# A nanobody against an antibiotic biosynthesis monooxygenase

The starting design was a nanobody modelled across a helical surface and neighbouring strand of an antibiotic biosynthesis monooxygenase from Nitrososphaerota. All structures and binding effects described here were computed, not measured.

Target sequence: MFVMIADIQLKEGVEDDFKNWFAESNKVLCNFPGFISRKFLKSSDGTYRILVEHESKETFIKMHQSPEHEKVHPTGHSFMSADPQRKTYEVAAE

Starting design: QVQLVESGGGLVQPGRSLRLSCAASGYTIRYYSMAWYRQAPGKQRELVASISSFGDTNYADSVKGRFTISRDNGKNTVYLQMNSLKPEDTAVYYCNVADGLYWGQGTQVTVSS

Predicted structure:
């Protein structure tokens, strides 16, 4: 099982718009083979992350490089004040 | 399908310059960070330079003042201008998108008299 966590920064005042975009983009991306979950997280101190779970790195990369992802990504990026910082993980224990 | 193709490597004498190019296809670089990494034989791959989608740059200490990263979003290409090359710069140089999600095949740079 493969996990990607992205630390993201949003422009001031766009949180609700970003949430709406995120929900709509999930309707498209959730149909890819190997998709498990994709969540937008807000911490108690107000920082944001995107958590993506996939069956494998290969299935994640196929989703991430897809025309569908390329179609939705520019809008999501437009809400951000910096590029996401991404780390990838293999599940080590459950 | 995403492809990153590096070019511009070669054999040069110390003190000379090279310009590396990384052309992307199947992926629009405008919305992503881009970076150059290098790997010398027997060493770990190391970050050389990065450029954000907002134009912010970062450089390894060993190349500051000598190397310049730039991007041309219209050509979907990122560049590394390498001036005052030293033998220590000898490595395979790799283009990278989105914090390691996509890598090119690499281009060899050899600095030798």
């Amino acid at each position: 099982m493969f996990v990607m966590i992205a630390d993201i920064q949003l422009k001031e005042g766009v949180e609700d718009d970003f949430k709406n975009w995120f929900a709509e983009s999930n309707k498209v991306l959730c149909n890819f083979p190997g998709f498990i979950s994709r969540k937008f997280l807000k911490s108690s101190d107000g920082t944001y992350r995107i958590l993506v779970e996939h069956e494998s790195k290969e299935t994640f990369i196929k989703m991430h490089q897809s025309p569908e992802h390329e179609k939705v990504h520019p809008t999501g990026h437009s809400f951000m004040s910096a590029d996401p910082q991404r780390k990838t993980y293999e599940v080590a224990a459950e | 399908q995403v492809q990153l193709v590096e070019s511009g490597g070669g054999l040069v004498q110390p003190g000379r310059s090279l310009r590396l190019s990384c052309a992307a296809s199947g992926y629009t670089i405008r919305y992503y960070s881009m970076a150059w990494y290098r790997q010398a034989p027997g060493k770990q791959r190391e970050l050389v330079a990065s450029i954000s989608s907002f134009g912010d740059t970062n450089y390894a200490d060993s190349v500051k003042g000598r190397f310049t990263i730039s991007r041309d979003n219209g050509k979907n290409t990122v560049y590394l201008q390498m001036n005052s090359l030293k033998p220590e710069d000898t490595a395979v140089y790799y283009c990278n998108v989105a914090d390691g999600l996509y890598w090119g095949q690499g281009t060899q740079v050899t600095v030798s008299s």

Numbering runs sequentially along each chain, without an antibody scheme. In CDR1, the binder's Tyr31 and Tyr32 met the target's helical His64, His73 and His77. Ser53 and Phe54 of CDR2 engaged the target's loop around Asp83. CDR3 bridged helix and strand, with Leu101 against the target's Phe60, Ile61, His64 and Arg86, and Tyr102 against its Ile61, His64 and Gln65.

## Glutamine in place of Ser33

Computed against the starting design, glutamine in place of Ser33 in CDR1 was flat for binding. Serine only grazed the target's Asp83, whereas glutamine rested against it and added a backbone hydrogen bond. The closer contact brought no evident benefit, and serine stayed.

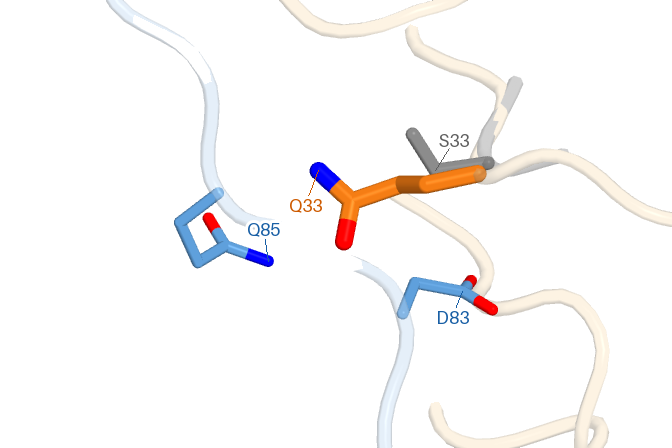
Glutamine (orange) in place of Ser33 (gray), with the target's Asp83 and Gln85 (blue). Throughout, dashed lines are the polar contacts of just the one model drawn; the text goes by what most predictions agree on, which may be fewer bonds.

## Aspartate in place of Gly100

With aspartate in place of Gly100 in CDR3, predicted binding got better. Glycine had made no lasting contact. Aspartate lay against the target's Lys87 and Thr88 and hydrogen-bonded to both the backbone and side chain of Thr88. A short hydrogen-bond acceptor apparently suited this strand, and the variant became the best design so far.

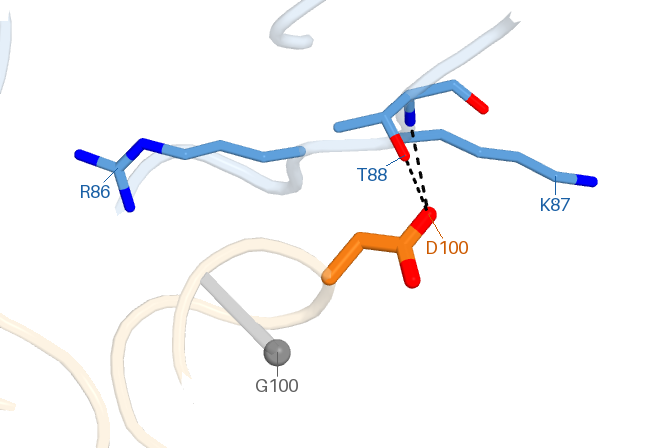
Aspartate in place of Gly100, with the target's Arg86, Lys87 and Thr88.

## Glutamine in place of Asp99

As far as predicted binding went, glutamine in place of Asp99 in CDR3 was neutral. It preserved contact with the target's Gln85 and Arg86 but lost the hydrogen bond to the Arg86 backbone. Neither that bond nor the negative charge seemed essential. Aspartate stayed.

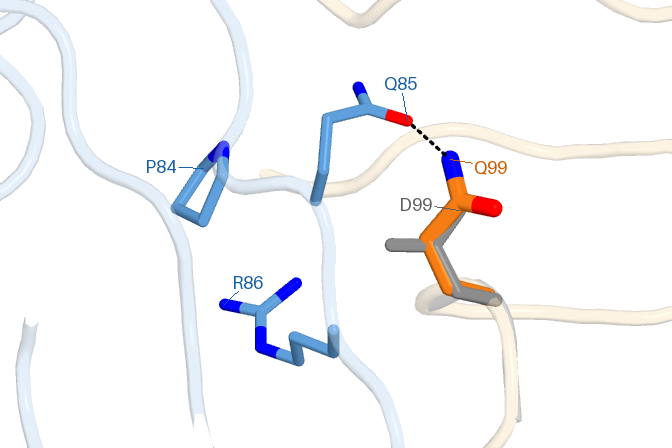
Glutamine in place of Asp99, with the target's Pro84, Gln85 and Arg86.

## Isoleucine in place of Gly26

The binder bearing isoleucine in place of Gly26 in CDR1 was predicted to bind about as well as the best design so far. Both residues merely brushed the target's Gln65. Nearby, the binder's Thr28 and Tyr32 lost hydrogen bonds without apparent cost. The replacement was set aside.

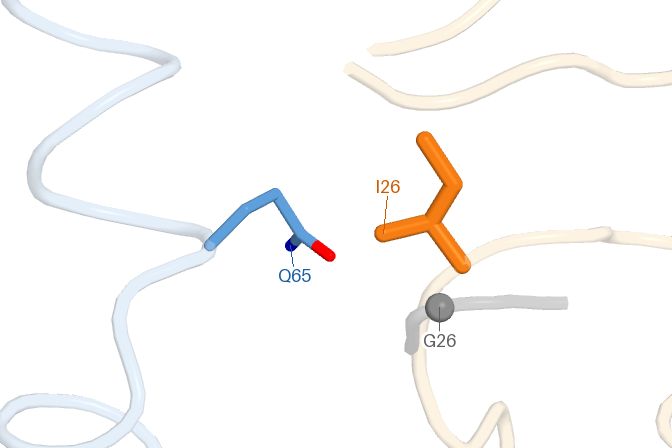
Isoleucine in place of Gly26, with the target's Gln65.

## Aspartate in place of Gly26, glycine in place of Ala98

When aspartate replaced Gly26 in CDR1 and glycine replaced Ala98 in CDR3, predicted binding stayed put. Position 26 remained peripheral, and removing alanine's methyl group loosened contact with the target's Arg86. The binder's Asp100 gained a backbone hydrogen bond to that arginine, perhaps compensating. Neither replacement was kept.

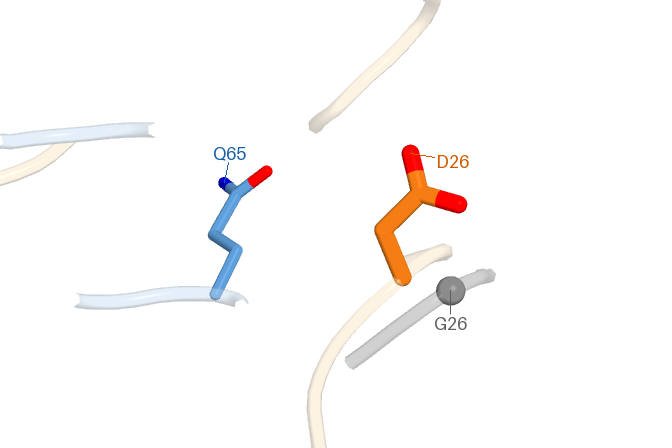
Aspartate in place of Gly26, with the target's Gln65.

## Isoleucine in place of Gly26, glutamine in place of Ser33, threonine in place of Asp99

The predicted effect of isoleucine at 26, glutamine at 33 and threonine at 99 was positive. Gln33 added a hydrogen bond to the target's Gln85, while Thr99 retained aspartate's contacts with Gln85 and Arg86. Ile26 stood clear of the target, but the neighbouring Tyr27 shifted from the target's His64 to its Pro67 and Glu70. No single replacement could be credited, and all three were carried forward.

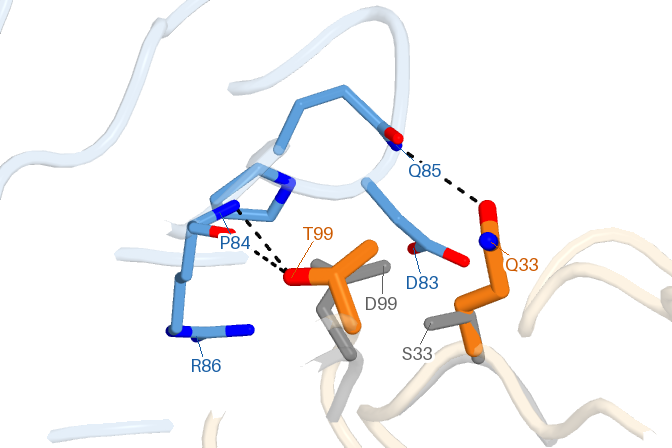
Threonine in place of Asp99 and glutamine in place of Ser33, with the target's Asp83 through Arg86.

## Aspartate in place of Ser52, glutamate in place of Leu101

Computed against the best design so far, aspartate in place of Ser52 in CDR2 with glutamate in place of Leu101 in CDR3 was strongly negative for binding. The variant could not be placed reliably on the target. Serine had sat near the target's Asp83, which might repel another carboxylate, and leucine had covered the nonpolar Phe60 and Ile61, where charge would be costly. Either could have been responsible, and both replacements were dropped.

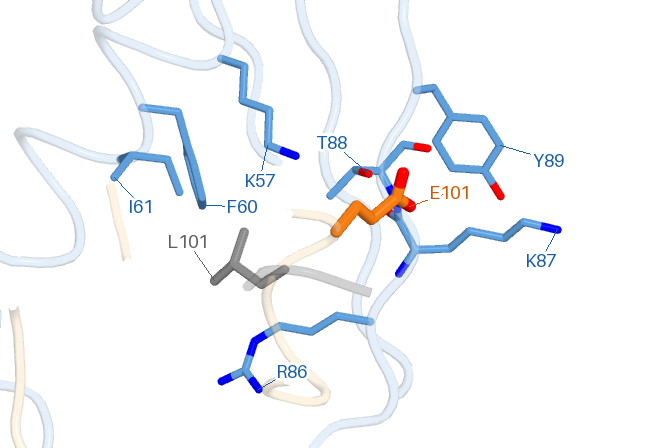
Glutamate in place of Leu101, laid onto the earlier design's pose, with target residues including Lys57, Phe60, Ile61 and Arg86.

## Methionine in place of Leu101, arginine in place of Tyr102

With methionine in place of Leu101 and arginine in place of Tyr102, predicted binding got worse. Methionine kept leucine's contacts with the target's Phe60 and His64 but lost Ile61 and Arg86. Arginine formed a salt bridge with the target's Glu58 but gave up tyrosine's hold on His64. The ion pair apparently could not repay the poorer fit of CDR3, and neither replacement was kept.

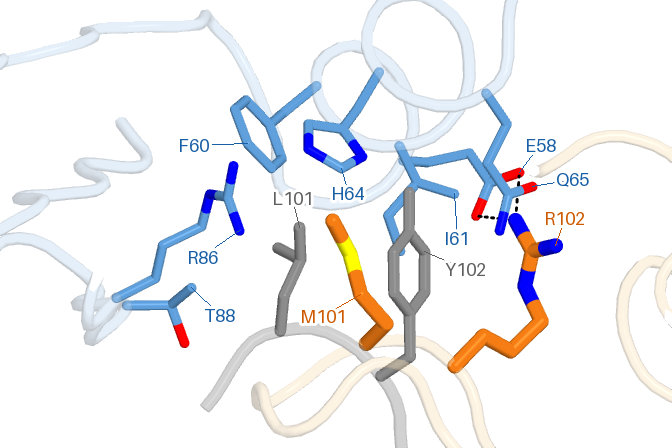
Methionine in place of Leu101 and arginine in place of Tyr102, with target residues including Glu58, Phe60, Ile61 and His64.

## Methionine in place of Thr99

For predicted binding, methionine in place of Thr99 was detrimental. It still touched the target's Gln85 but lost both the contact and the hydrogen bond with Arg86. Glutamine had earlier lost the bond alone without penalty, so staying against the arginine may have mattered more. Threonine remained.

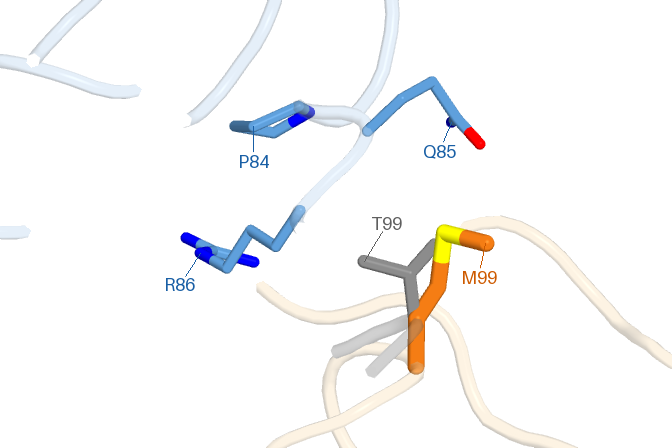
Methionine in place of Thr99, with the target's Pro84, Gln85 and Arg86.

## Proline in place of Gln33, aspartate in place of Ala98

The binder bearing proline in place of Gln33 and aspartate in place of Ala98 was predicted to bind far worse than the best design so far. Proline, which cannot donate hydrogen bonds, lost those to the target's Asp83 and Gln85. Aspartate gained a salt bridge with the target's Arg86 and a hydrogen bond to His64. A distorted loop or crowding at 98 may have outweighed these gains. Both were discarded.

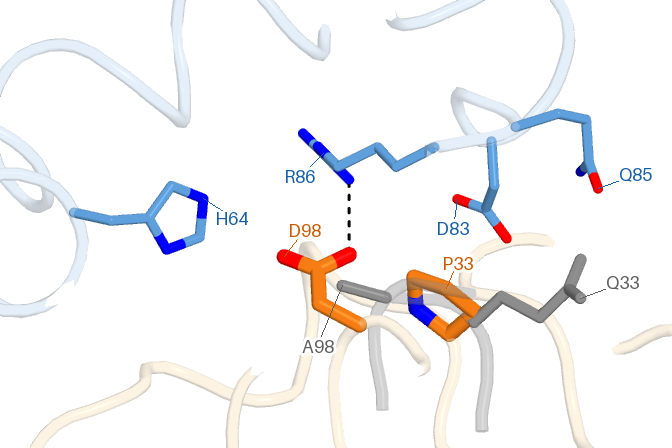
Proline in place of Gln33 and aspartate in place of Ala98, with the target's His64, Asp83, Gln85 and Arg86.

## Leucine in place of Met34, tyrosine in place of Phe54

When leucine replaced Met34 in CDR1 and tyrosine replaced Phe54 in CDR2, predicted binding went up. Position 34 stayed out of the interface. Tyrosine kept the ring against the target's His77, Ser81 and Ala82, left Asp83, and hydrogen-bonded to the Met80 backbone. Its hydroxyl offered a plausible explanation, although an indirect effect of leucine could not be excluded. Both joined the best design so far.

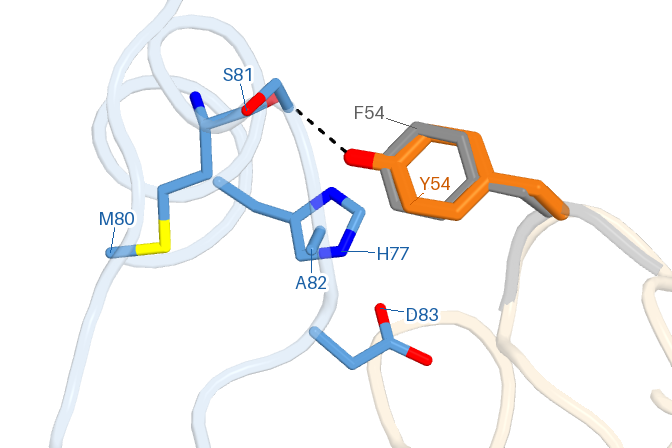
Tyrosine in place of Phe54, with the target's His77 and Met80 through Asp83.

## Valine in place of Tyr31, serine in place of Gln33, leucine in place of Ala98

The predicted effect of valine at 31, serine at 33 and leucine at 98 was strongly negative. Valine met the same target residues as tyrosine, His73, Pro74 and His77, though with less surface to offer. Serine lost the hydrogen bonds to the target's Asp83 and Gln85. Leucine reached the target's His64 as well as Arg86, possibly displacing the binder's Tyr32, which left that arginine. The causes could not be separated, and none of the three was kept.

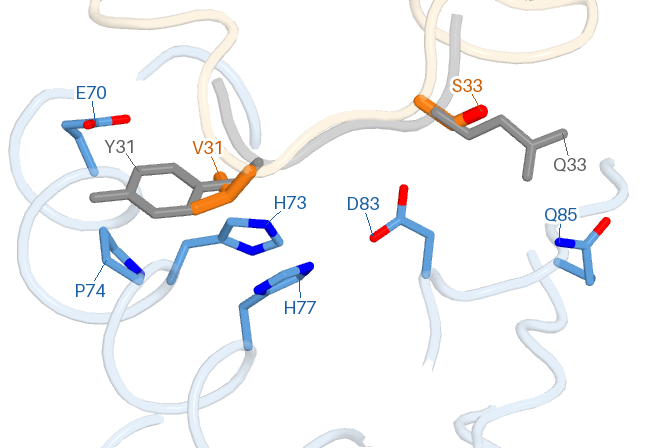
Valine in place of Tyr31 and serine in place of Gln33, with target residues including His73, Pro74, His77, Asp83 and Gln85.

## Phenylalanine in place of Tyr54, glutamine in place of Thr99, alanine in place of Asp100

Computed against the best design so far, phenylalanine at 54, glutamine at 99 and alanine at 100 were together negative for binding. Phenylalanine lost the hydrogen bond to the target's Met80, and alanine lost those to Arg86 and Thr88. Glutamine found new ones to Pro84 and the Arg86 side chain, apparently too little to compensate. The variant was dropped.

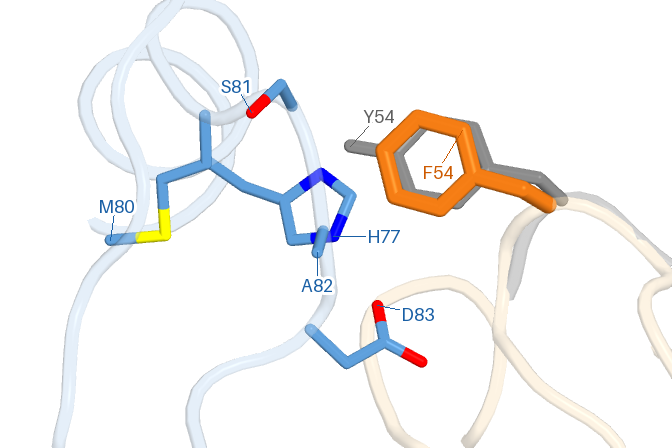
Phenylalanine in place of Tyr54, with the target's His77 and Met80 through Asp83.

## Leucine in place of Tyr32, glutamate in place of Tyr54, proline in place of Ala98

With leucine at 32, glutamate at 54 and proline at 98, predicted binding got much worse, and no dependable binding arrangement emerged. The binder's Tyr32 had spanned the target's His64, His73 and Arg86, while Tyr54 had covered His77 and Ala98 had touched Arg86. Losing both rings while constraining the CDR3 backbone probably removed too much support. All three were discarded.

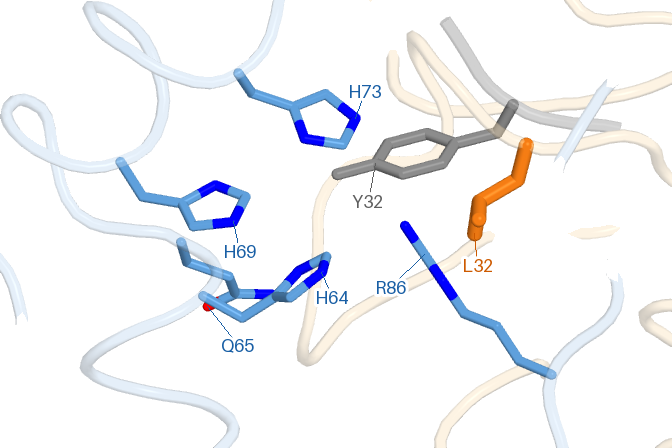
Leucine in place of Tyr32, with target residues including His64, His73 and Arg86.

## Alanine in place of Tyr102

As far as predicted binding went, alanine in place of Tyr102 in CDR3 was severely detrimental. Tyrosine had lain against the target's Ile61, His64 and Gln65, hydrogen-bonding to the latter two. Alanine only skimmed Gln65. This single replacement implicated the tyrosine as a major anchor, and it stayed.

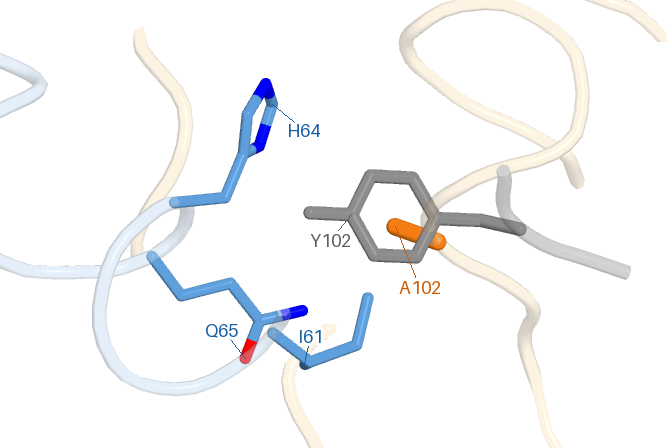
Alanine in place of Tyr102, with the target's Ile61, His64 and Gln65.

## Glutamine in place of Leu101

The binder bearing glutamine in place of Leu101 was predicted to bind worse than the best design so far. Glutamine still met the target's Phe60, His64 and Arg86 and hydrogen-bonded to the latter two, though a backbone bond to Lys57 disappeared. Burying an amide beside Phe60 probably cost more than the new bonds returned. Leucine was retained.

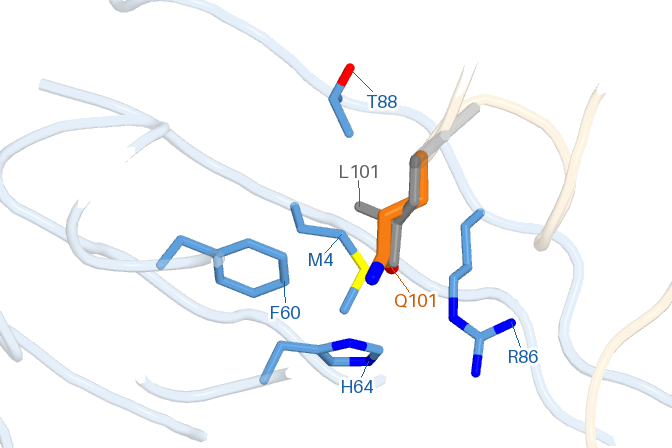
Glutamine in place of Leu101, with target residues including Phe60, His64 and Arg86.

## What the target favored

The best design overall carried Ile26, Gln33, Leu34, Tyr54, Thr99 and Asp100. It had a confidently modelled interface and was predicted to bind far better than the starting design.

Final design: QVQLVESGGGLVQPGRSLRLSCAASIYTIRYYQLAWYRQAPGKQRELVASISSYGDTNYADSVKGRFTISRDNGKNTVYLQMNSLKPEDTAVYYCNVATDLYWGQGTQVTVSS

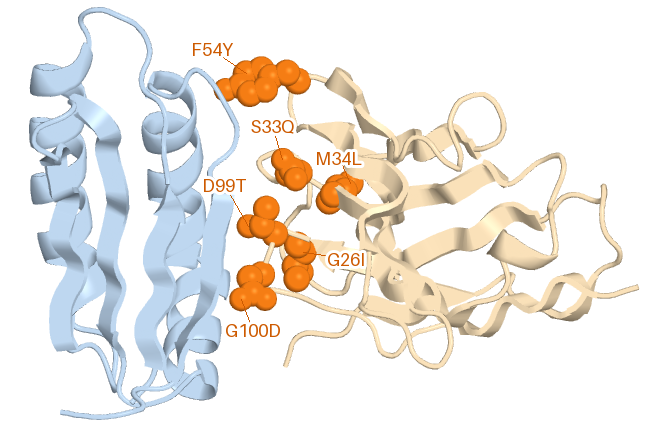
The final complex, with the target pale blue, the binder pale orange and the side chains that differ from the start as orange spheres.

The predictions favored three CDR3 side chains most clearly: a tyrosine at 102 against the target's Ile61, His64 and Gln65, a branched nonpolar leucine at 101 beside Phe60, and an aspartate at 100 to hydrogen-bond with Thr88. Evidence from combined replacements also favored tyrosines at 31, 32 and 54 along the target's histidines, glutamine at 33 near Asp83 and Gln85, a small residue at 98, and threonine at 99 against Arg86. Position 26 was tolerant.

The predictions argued against polar residues at 101, methionine at 99 and removal of the interface's aromatic rings. They also cautioned against proline at 33 or 98, and against trading a close fit for an extra salt bridge or hydrogen bond.